# Interface mutations in a minibinder against a Kiritimatiellales universal stress protein

Target, a universal stress protein from Kiritimatiellales: MKIITTIDFSTTAESILKNTAIYAKAFDAEVFLVHAEPESFNDDETERDLTPEAIRLKKNARALEKAGVNVTAHFLKGPACATIMEEALEIKADLIIIGAHGHGSHCKAPVGSTSGCVLLRSRIPVLVIPAEH

Starting minibinder, 67 residues: LKIKFYIGPKVLLVSWQKDDEPGFHFKIPVDGKSIKLLKEIVEKFFEDKDKDEILKLVEKFEKKILK

Co-folded model of the target and the binder:
């Protein structure tokens, strides 16, 4: 079983990782931990690997590994929803795990724009993790 | 614990919520494989007191949709 987990390093990241570990262990699943960044024509490719987001992604992957999860980290470029959907098809994911909101939101709205887009477009099961309060 | 089912022609949305916290949402395609995954999630993660009631609802839905 293959799980794609999307993460944006907000305050919801901790809840997303916790639930990912729970589901991955329960199903003996391989996890693909994915972060998508918008692409820019002037981006320096070498600087992406040094960004705080790239460093945090590696730290989060190591945390899942320490929890006993088989995990691979993917730092991807492009529009968030489209990139997540493309990656899910590429790896043949069986489940998408995504947070309800990004960027440390305290909002109680049901879903953010990226999670809403994934929910509308996905042809595989999508589990939306609630924001922590 | 509150559990809600929203039934569409091609998808099932299951929401579960404890107290007044924002809830989990699980959207699945309406097919046997995806419903099996939902049943496994209920079996593995819900408390015994809630499992049987939830599984009965899932089975009732499955009979209605997949015949």
């Amino acid at each position: 079983m293959k799980i794609i987990t999307t993460i944006d390093f907000s305050t919801t990241a901790e809840s997303i990782l916790k639930n990912t570990a729970i589901y991955a262990k329960a199903f003996d699943a391989e996890v693909f931990l994915v972060h998508a960044e918008p692409e820019s024509f002037n981006d320096d490719e070498t600087e992406r690997d040094l960004t705080p987001e790239a460093i945090r992604l590696k730290k989060n992957a190591r945390a899942l590994e320490k929890a006993g999860v088989n995990v691979t980290a993917h730092f991807l470029k492009g529009p968030a929803c489209a990139t997540i959907m493309e990656e899910a098809l590429e790896i043949k994911a069986d489940l998408i795990i995504i947070g309800a909101h990004g960027h440390g939101s305290h909002c109680k709205a049901p879903v953010g724009s990226t999670s809403g887009c994934v929910l509308l477009r996905s042809r595989i099961p999508v589990l939306v993790i609630p924001a922590e309060h | 614990l509150k559990i809600k089912f929203y039934i569409g022609p091609k998808v099932l949305l299951v929401s579960w919520q404890k107290d007044d916290e924002p809830g989990f949402h699980f959207k699945i395609p309406v097919d046997g494989k995806s419903i099996k995954l939902l049943k496994e999630i209920v079996e593995k993660f819900f408390e015994d007191k809630d499992k049987d009631e939830i599984l009965k609802l899932v089975e009732k839905f499955e009979k209605k949709i997949l015949k």

The site has two adjoining parts. The binder's third strand pairs with a target strand through backbone hydrogen bonds to Val126 and Val128. The binder's helix lies against a largely hydrophobic patch formed by Ile22, Tyr23, Ala26 and Phe27 of a target helix, and target Pro125 meets both binder elements.

No assay is involved: all structures and effects on binding are model predictions. Each variant is built on and compared with the reference, the best design so far, which is initially the starting design. Mutations always refer to the binder.

## 1. S34E and E40D

Against the target, the S34E/E40D form is predicted to perform far worse than the reference. In the binder helix, Ser34 only grazes target Pro125, while Glu40 rests against target Phe27. The variant cannot be placed reliably on the target. The shorter aspartate may offer the ring less surface, but its effect cannot be separated from that of the new charge at position 34.

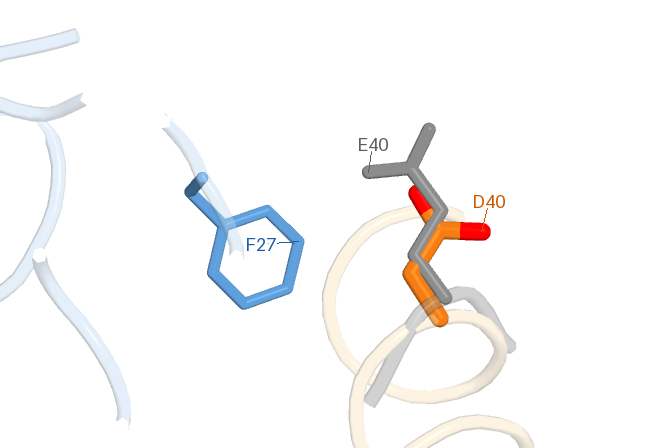
E40D beside target Phe27, with the old side chain in gray, the new one in orange and the target residue in blue. Throughout, dashed lines are the polar contacts of just the one model drawn; some don't hold up in repeat predictions, and the text doesn't count them.

## 2. H25Q and L37Y

H25Q with L37Y is expected to weaken binding greatly. Binder His25 pairs with target Val128 through its backbone, and Leu37 in the helix sits among target Met1, Phe27 and Pro125. No dependable complex emerges for the variant. Glutamine could in principle keep the backbone bond, so crowding by the bulky tyrosine is a plausible, unproven cause.

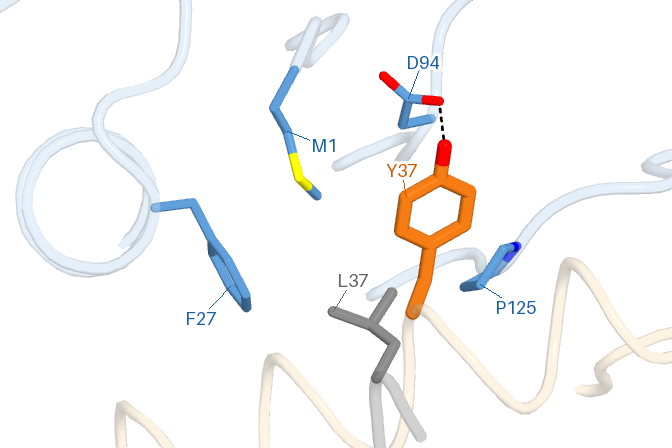
L37Y with target Met1, Phe27, Asp94 and Pro125.

## 3. F24I

If F24I is engineered into this binder, the target is predicted to find it a looser partner. Phe24, on the binder's third strand, contacts target Asn19, Ile129 and Pro130. The variant's binding mode is uncertain. Isoleucine is also hydrophobic, so the loss suggests that the reach or flat shape of the ring matters here.

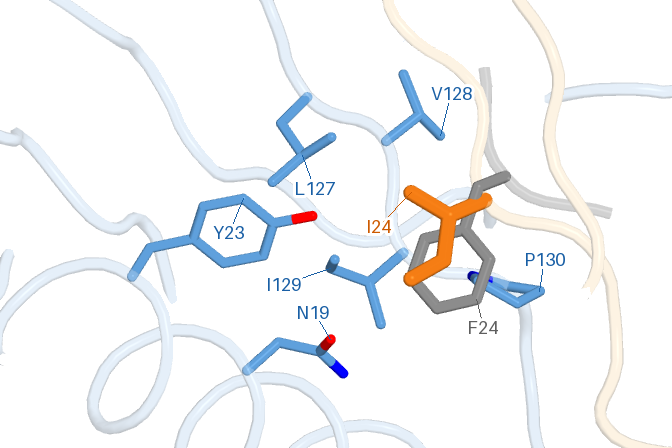
F24I with nearby target residues, including Asn19, Ile129 and Pro130.

## 4. P29V

The P29V form is computed to fare far worse than the reference. Binder Pro29 lies on the third strand against target Ile124 and Pro125, and with valine there the model finds no convincing placement. Both residues are nonpolar, which points to proline's ring shape or its restraint of the backbone as the useful property.

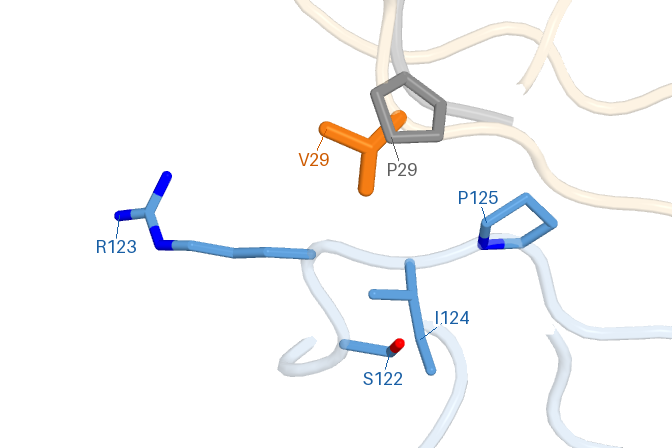
P29V alongside target Ser122, Arg123, Ile124 and Pro125.

## 5. S34M and F45L

S34M with F45L is expected to weaken binding sharply. Binder Ser34 is at the margin of the interface, whereas Phe45, further along the helix, spans target Ile22, Tyr23, Ala26 and Phe27. The variant's contacts cannot be assigned. Methionine may crowd the area near target Pro125, or leucine may fit the helical patch differently; the pair does not distinguish these possibilities.

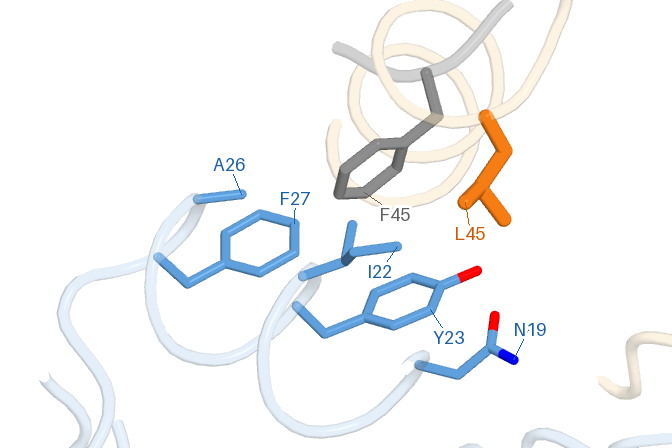
F45L facing target residues that include Ile22, Tyr23, Ala26 and Phe27.

## 6. E21R and P29E

With E21R and P29E built in, the binder is predicted to be a much looser partner. Glu21, in a binder loop, touches target His133, and Pro29 meets target Ile124 and Pro125. The variant has no well-defined bound position. A charge would seem ill suited to those nonpolar neighbours of position 29, and the outcome agrees with P29V, although the charge reversal at 21 may contribute.

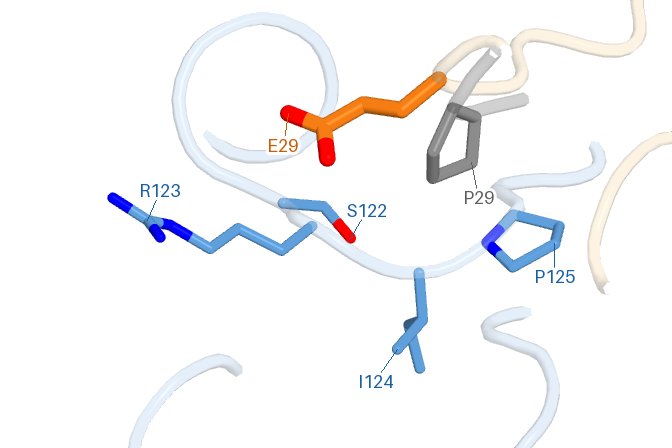
P29E next to target Ser122, Arg123, Ile124 and Pro125.

## 7. K44P and F45T

Against the target, the K44P/F45T form is predicted to perform worse than the reference. Binder Lys44 lies over target Ala26 and Phe27 and hydrogen-bonds to the Ala26 backbone, while Phe45 covers the same patch. The modelled variant complex is unreliable. Proline tends to disrupt helices and threonine is a poor helix former, so this part of the binder may be distorted.

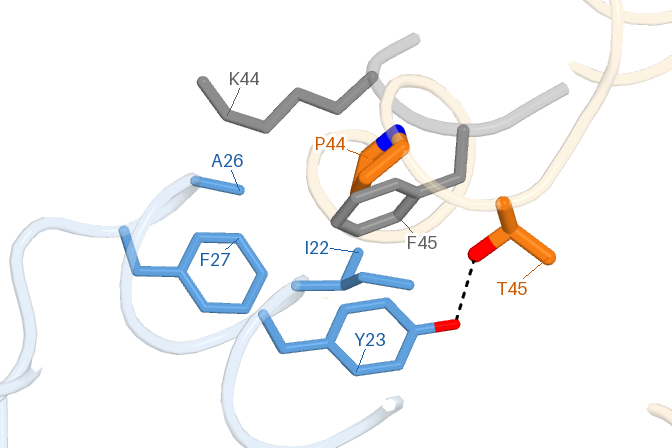
K44P and F45T opposite target Ile22, Tyr23, Ala26 and Phe27.

## 8. W16K and K27M

W16K with K27M is expected to weaken binding severely. Trp16, on the binder's second strand, covers target Leu127. Lys27, on the third, pairs with target Val126, leans on Leu119 and hydrogen-bonds to the backbone of Leu119 and Ser122. The variant does not settle into a clear pose. Either mutation could be costly: one puts a charge beside a leucine, and the other removes a side-chain hydrogen-bond donor.

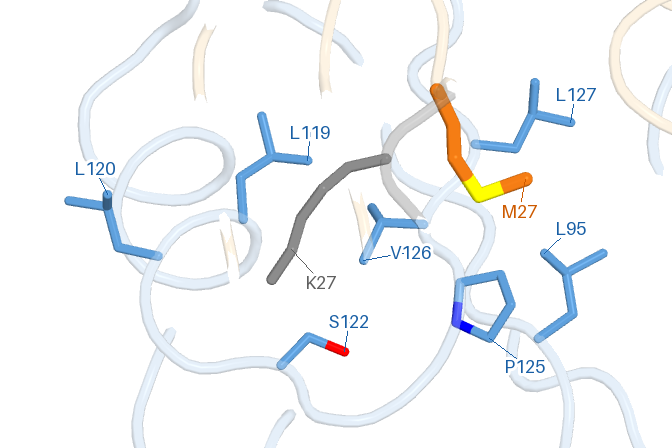
K27M with surrounding target residues, including Leu119, Ser122 and Val126.

## 9. K27F and K44R

If K27F and K44R are introduced, the target is predicted to find the binder a looser partner. Both lysines hydrogen-bond to the target backbone, Lys27 at Leu119 and Ser122 and Lys44 at Ala26. Their replacements' contacts are unresolved. Arginine can still donate such bonds and a phenyl ring cannot, which makes K27F the likelier cause without isolating it.

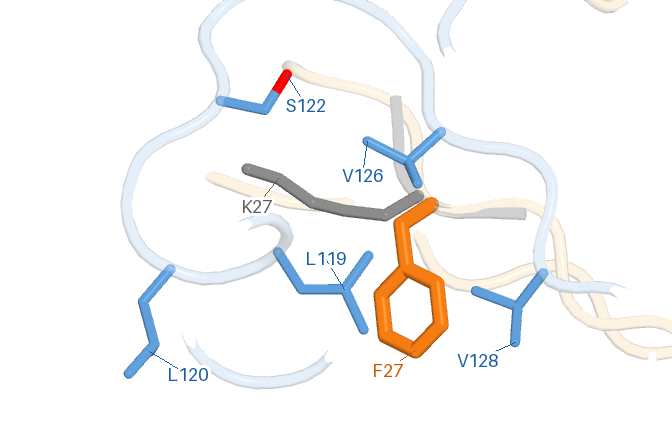
K27F near target Leu119, Leu120, Ser122, Val126 and Val128.

## 10. S34A and L37F

The S34A/L37F form is computed to perform far worse than the reference. Binder Ser34 has little target contact to lose, while Leu37 fits between target Met1, Phe27 and Pro125. No trustworthy pose is obtained. Like the pair containing L37Y, this one suggests that an aromatic ring suits position 37 poorly, though a second mutation again clouds the comparison.

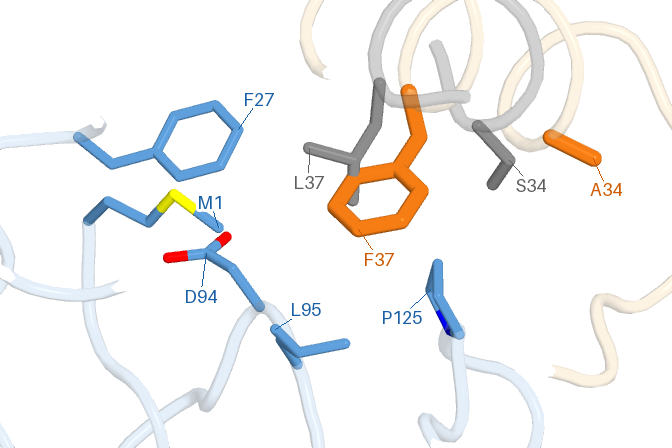
L37F and S34A with target Met1, Phe27, Asp94, Leu95 and Pro125.

## 11. K27L and F45S

K27L with F45S is expected to weaken binding greatly. The variant's placement is again in doubt. Leucine cannot reproduce the side-chain hydrogen bonds from binder Lys27 to target Leu119 and Ser122, and serine offers little nonpolar surface where Phe45 meets target Tyr23 and its neighbours. Both changes may contribute.

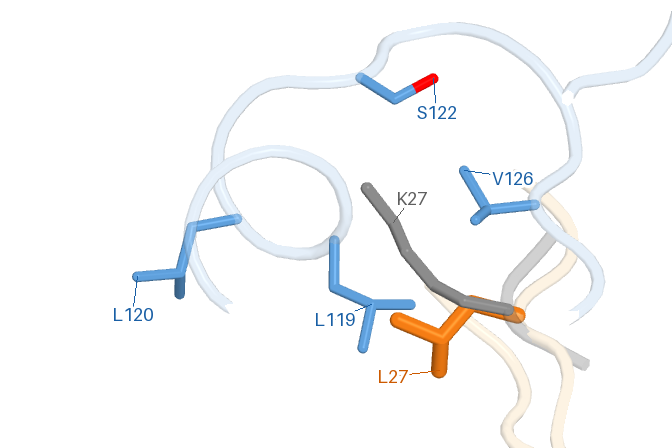
K27L, with the variant laid onto the reference pose, near target Leu119, Leu120, Ser122 and Val126.

## 12. E43R

If E43R is engineered into this binder, the target is predicted to find it a much tighter partner. Neither glutamate nor arginine at this helix position makes a steady target contact, and elsewhere binder Phe26 loses its contact with target Leu95. The contacts therefore do not explain the gain. The charge reversal may act on the binder's own fold or through longer-range electrostatics. E43R is carried forward in the new reference.

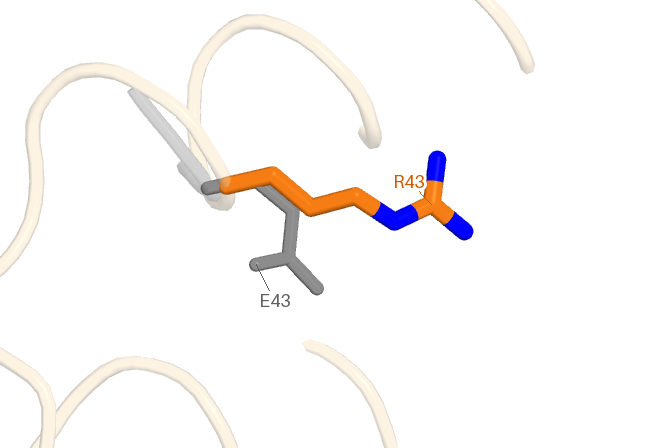
E43R, with no target residue close enough to be drawn.

## 13. L37F

On the E43R background, the L37F form is predicted to perform far worse than the reference. Binder Leu37 nestles against target Met1, Phe27 and Pro125, whereas the phenylalanine variant cannot be positioned with confidence. Here L37F alone accounts for the loss, probably because the rigid ring fits this space less well than leucine does.

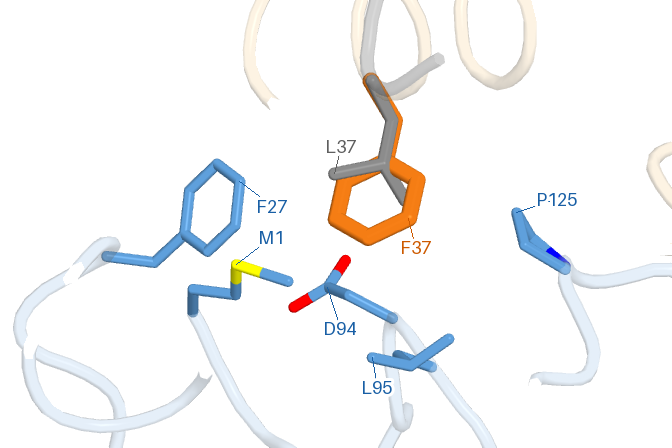
L37F among target Met1, Phe27, Asp94, Leu95 and Pro125.

## 14. I41V and F45V

I41V with F45V is expected to improve binding. In the binder helix, Val41 keeps the contacts that isoleucine makes with target Tyr23 and Phe27. Val45 retains target Tyr23 but gives up Ile22, Ala26 and Phe27. Elsewhere, binder Phe26 regains target Leu95, and binder Lys44 loses its hydrogen bond to target Ala26.

Smaller nonpolar side chains may let the helix and strand settle more comfortably on the target, although neither mutation can be credited alone. The Phe45 ring is evidently dispensable in this background, so the earlier losses involving position 45 may reflect the particular replacements, their partner mutations or the absence of Arg43. Both valines join E43R in the reference.

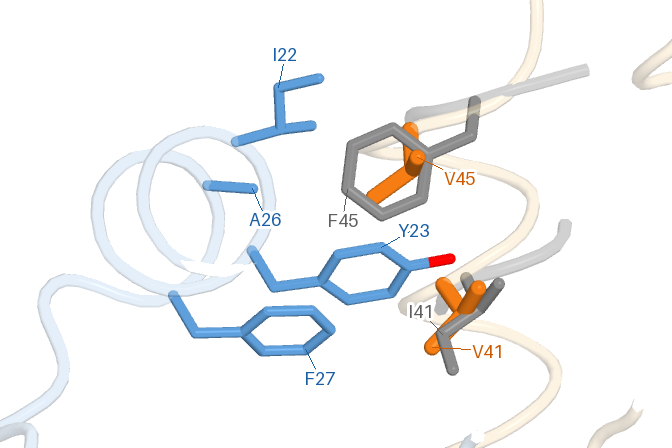
F45V and I41V facing target Ile22, Tyr23, Ala26 and Phe27.

## 15. L37F

If L37F is added to the valine-bearing reference, the target is predicted to find it a looser partner. This time the contacts are defined: binder Phe37 keeps those of leucine with target Met1, Phe27 and Pro125 and also reaches Leu95. The smaller valines may leave more room for the ring, but the extra contact brings no net benefit, which suggests that shape matters more than bulk here. Leu37 is retained.

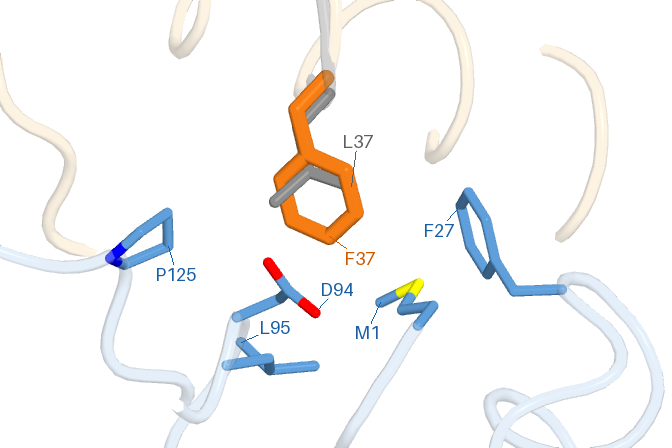
L37F in the valine-bearing binder, with target Met1, Phe27, Asp94, Leu95 and Pro125.

## 16. G23A and F26L

Against the target, the G23A/F26L form is predicted to perform better than the reference. On the binder's third strand, Leu26 keeps the contact with target Leu127 but drops those of phenylalanine with Leu95, Pro125 and Val126. Loop residue 23 only brushes target Pro130 as either glycine or alanine, while neighbouring binder Pro22 now rests against Pro130. Alanine may stiffen the loop, and leucine may ease crowding at the paired strands; their shares are unknown. Both mutations are kept.

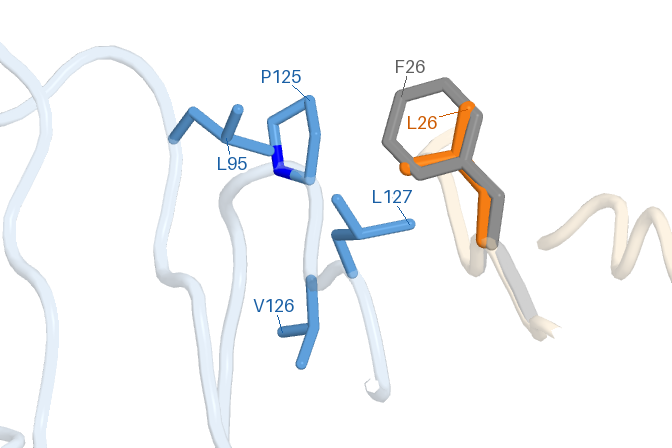
F26L with target Leu95, Pro125, Val126 and Leu127.

## Final design and the target's preferences

The best design overall is variant 16, which carries G23A, F26L, I41V, E43R and F45V. It is predicted to bind far better than the starting design, and its interface is modelled with confidence.

Final sequence: LKIKFYIGPKVLLVSWQKDDEPAFHLKIPVDGKSIKLLKEVVRKVFEDKDKDEILKLVEKFEKKILK

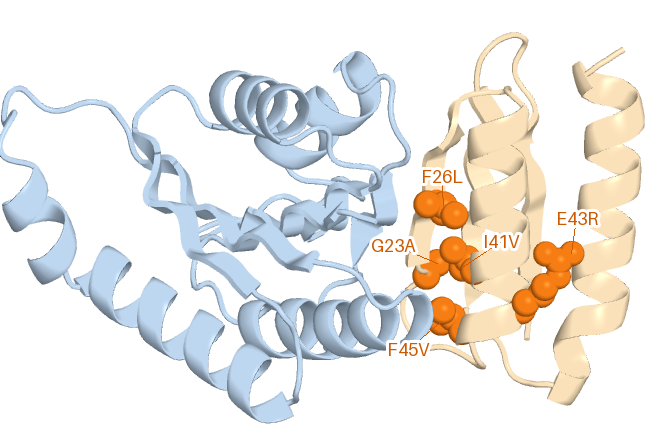
The whole final complex, with the target in pale blue, the binder in pale orange and the side chains that differ from the start as orange spheres.

The predictions favor a binder strand whose backbone pairs with target Val128 and Val126, here through His25 and Lys27. They favor lysine at 27, where it reaches the backbone of target Leu119 and Ser122, although it is only replaced alongside other mutations. Single mutations support phenylalanine at 24, against target Asn19, Ile129 and Pro130, and proline at 29, against target Ile124 and Pro125. Binder Trp16 and Leu26 give target Leu127 nonpolar cover.

On the binder helix, the predictions favor modest aliphatic side chains: leucine at 37, against target Met1, Phe27 and Pro125, and valines together at 41 and 45, against target Tyr23. Arginine is favored over glutamate at 43 despite making no steady contact. Binder Glu40 and Lys44 border the patch, and Lys33 forms a modelled salt bridge with target Asp94 whose value is untested.

The predictions disfavor an aromatic ring at 37 and the tested replacements of Phe24 and Pro29. With less certainty, since the evidence comes from paired mutations, they also disfavor nonpolar residues at 27, lysine at 16, proline at 44 and small polar residues at 45. Overall, they favor a compact fit to this target over the widest possible side-chain contact.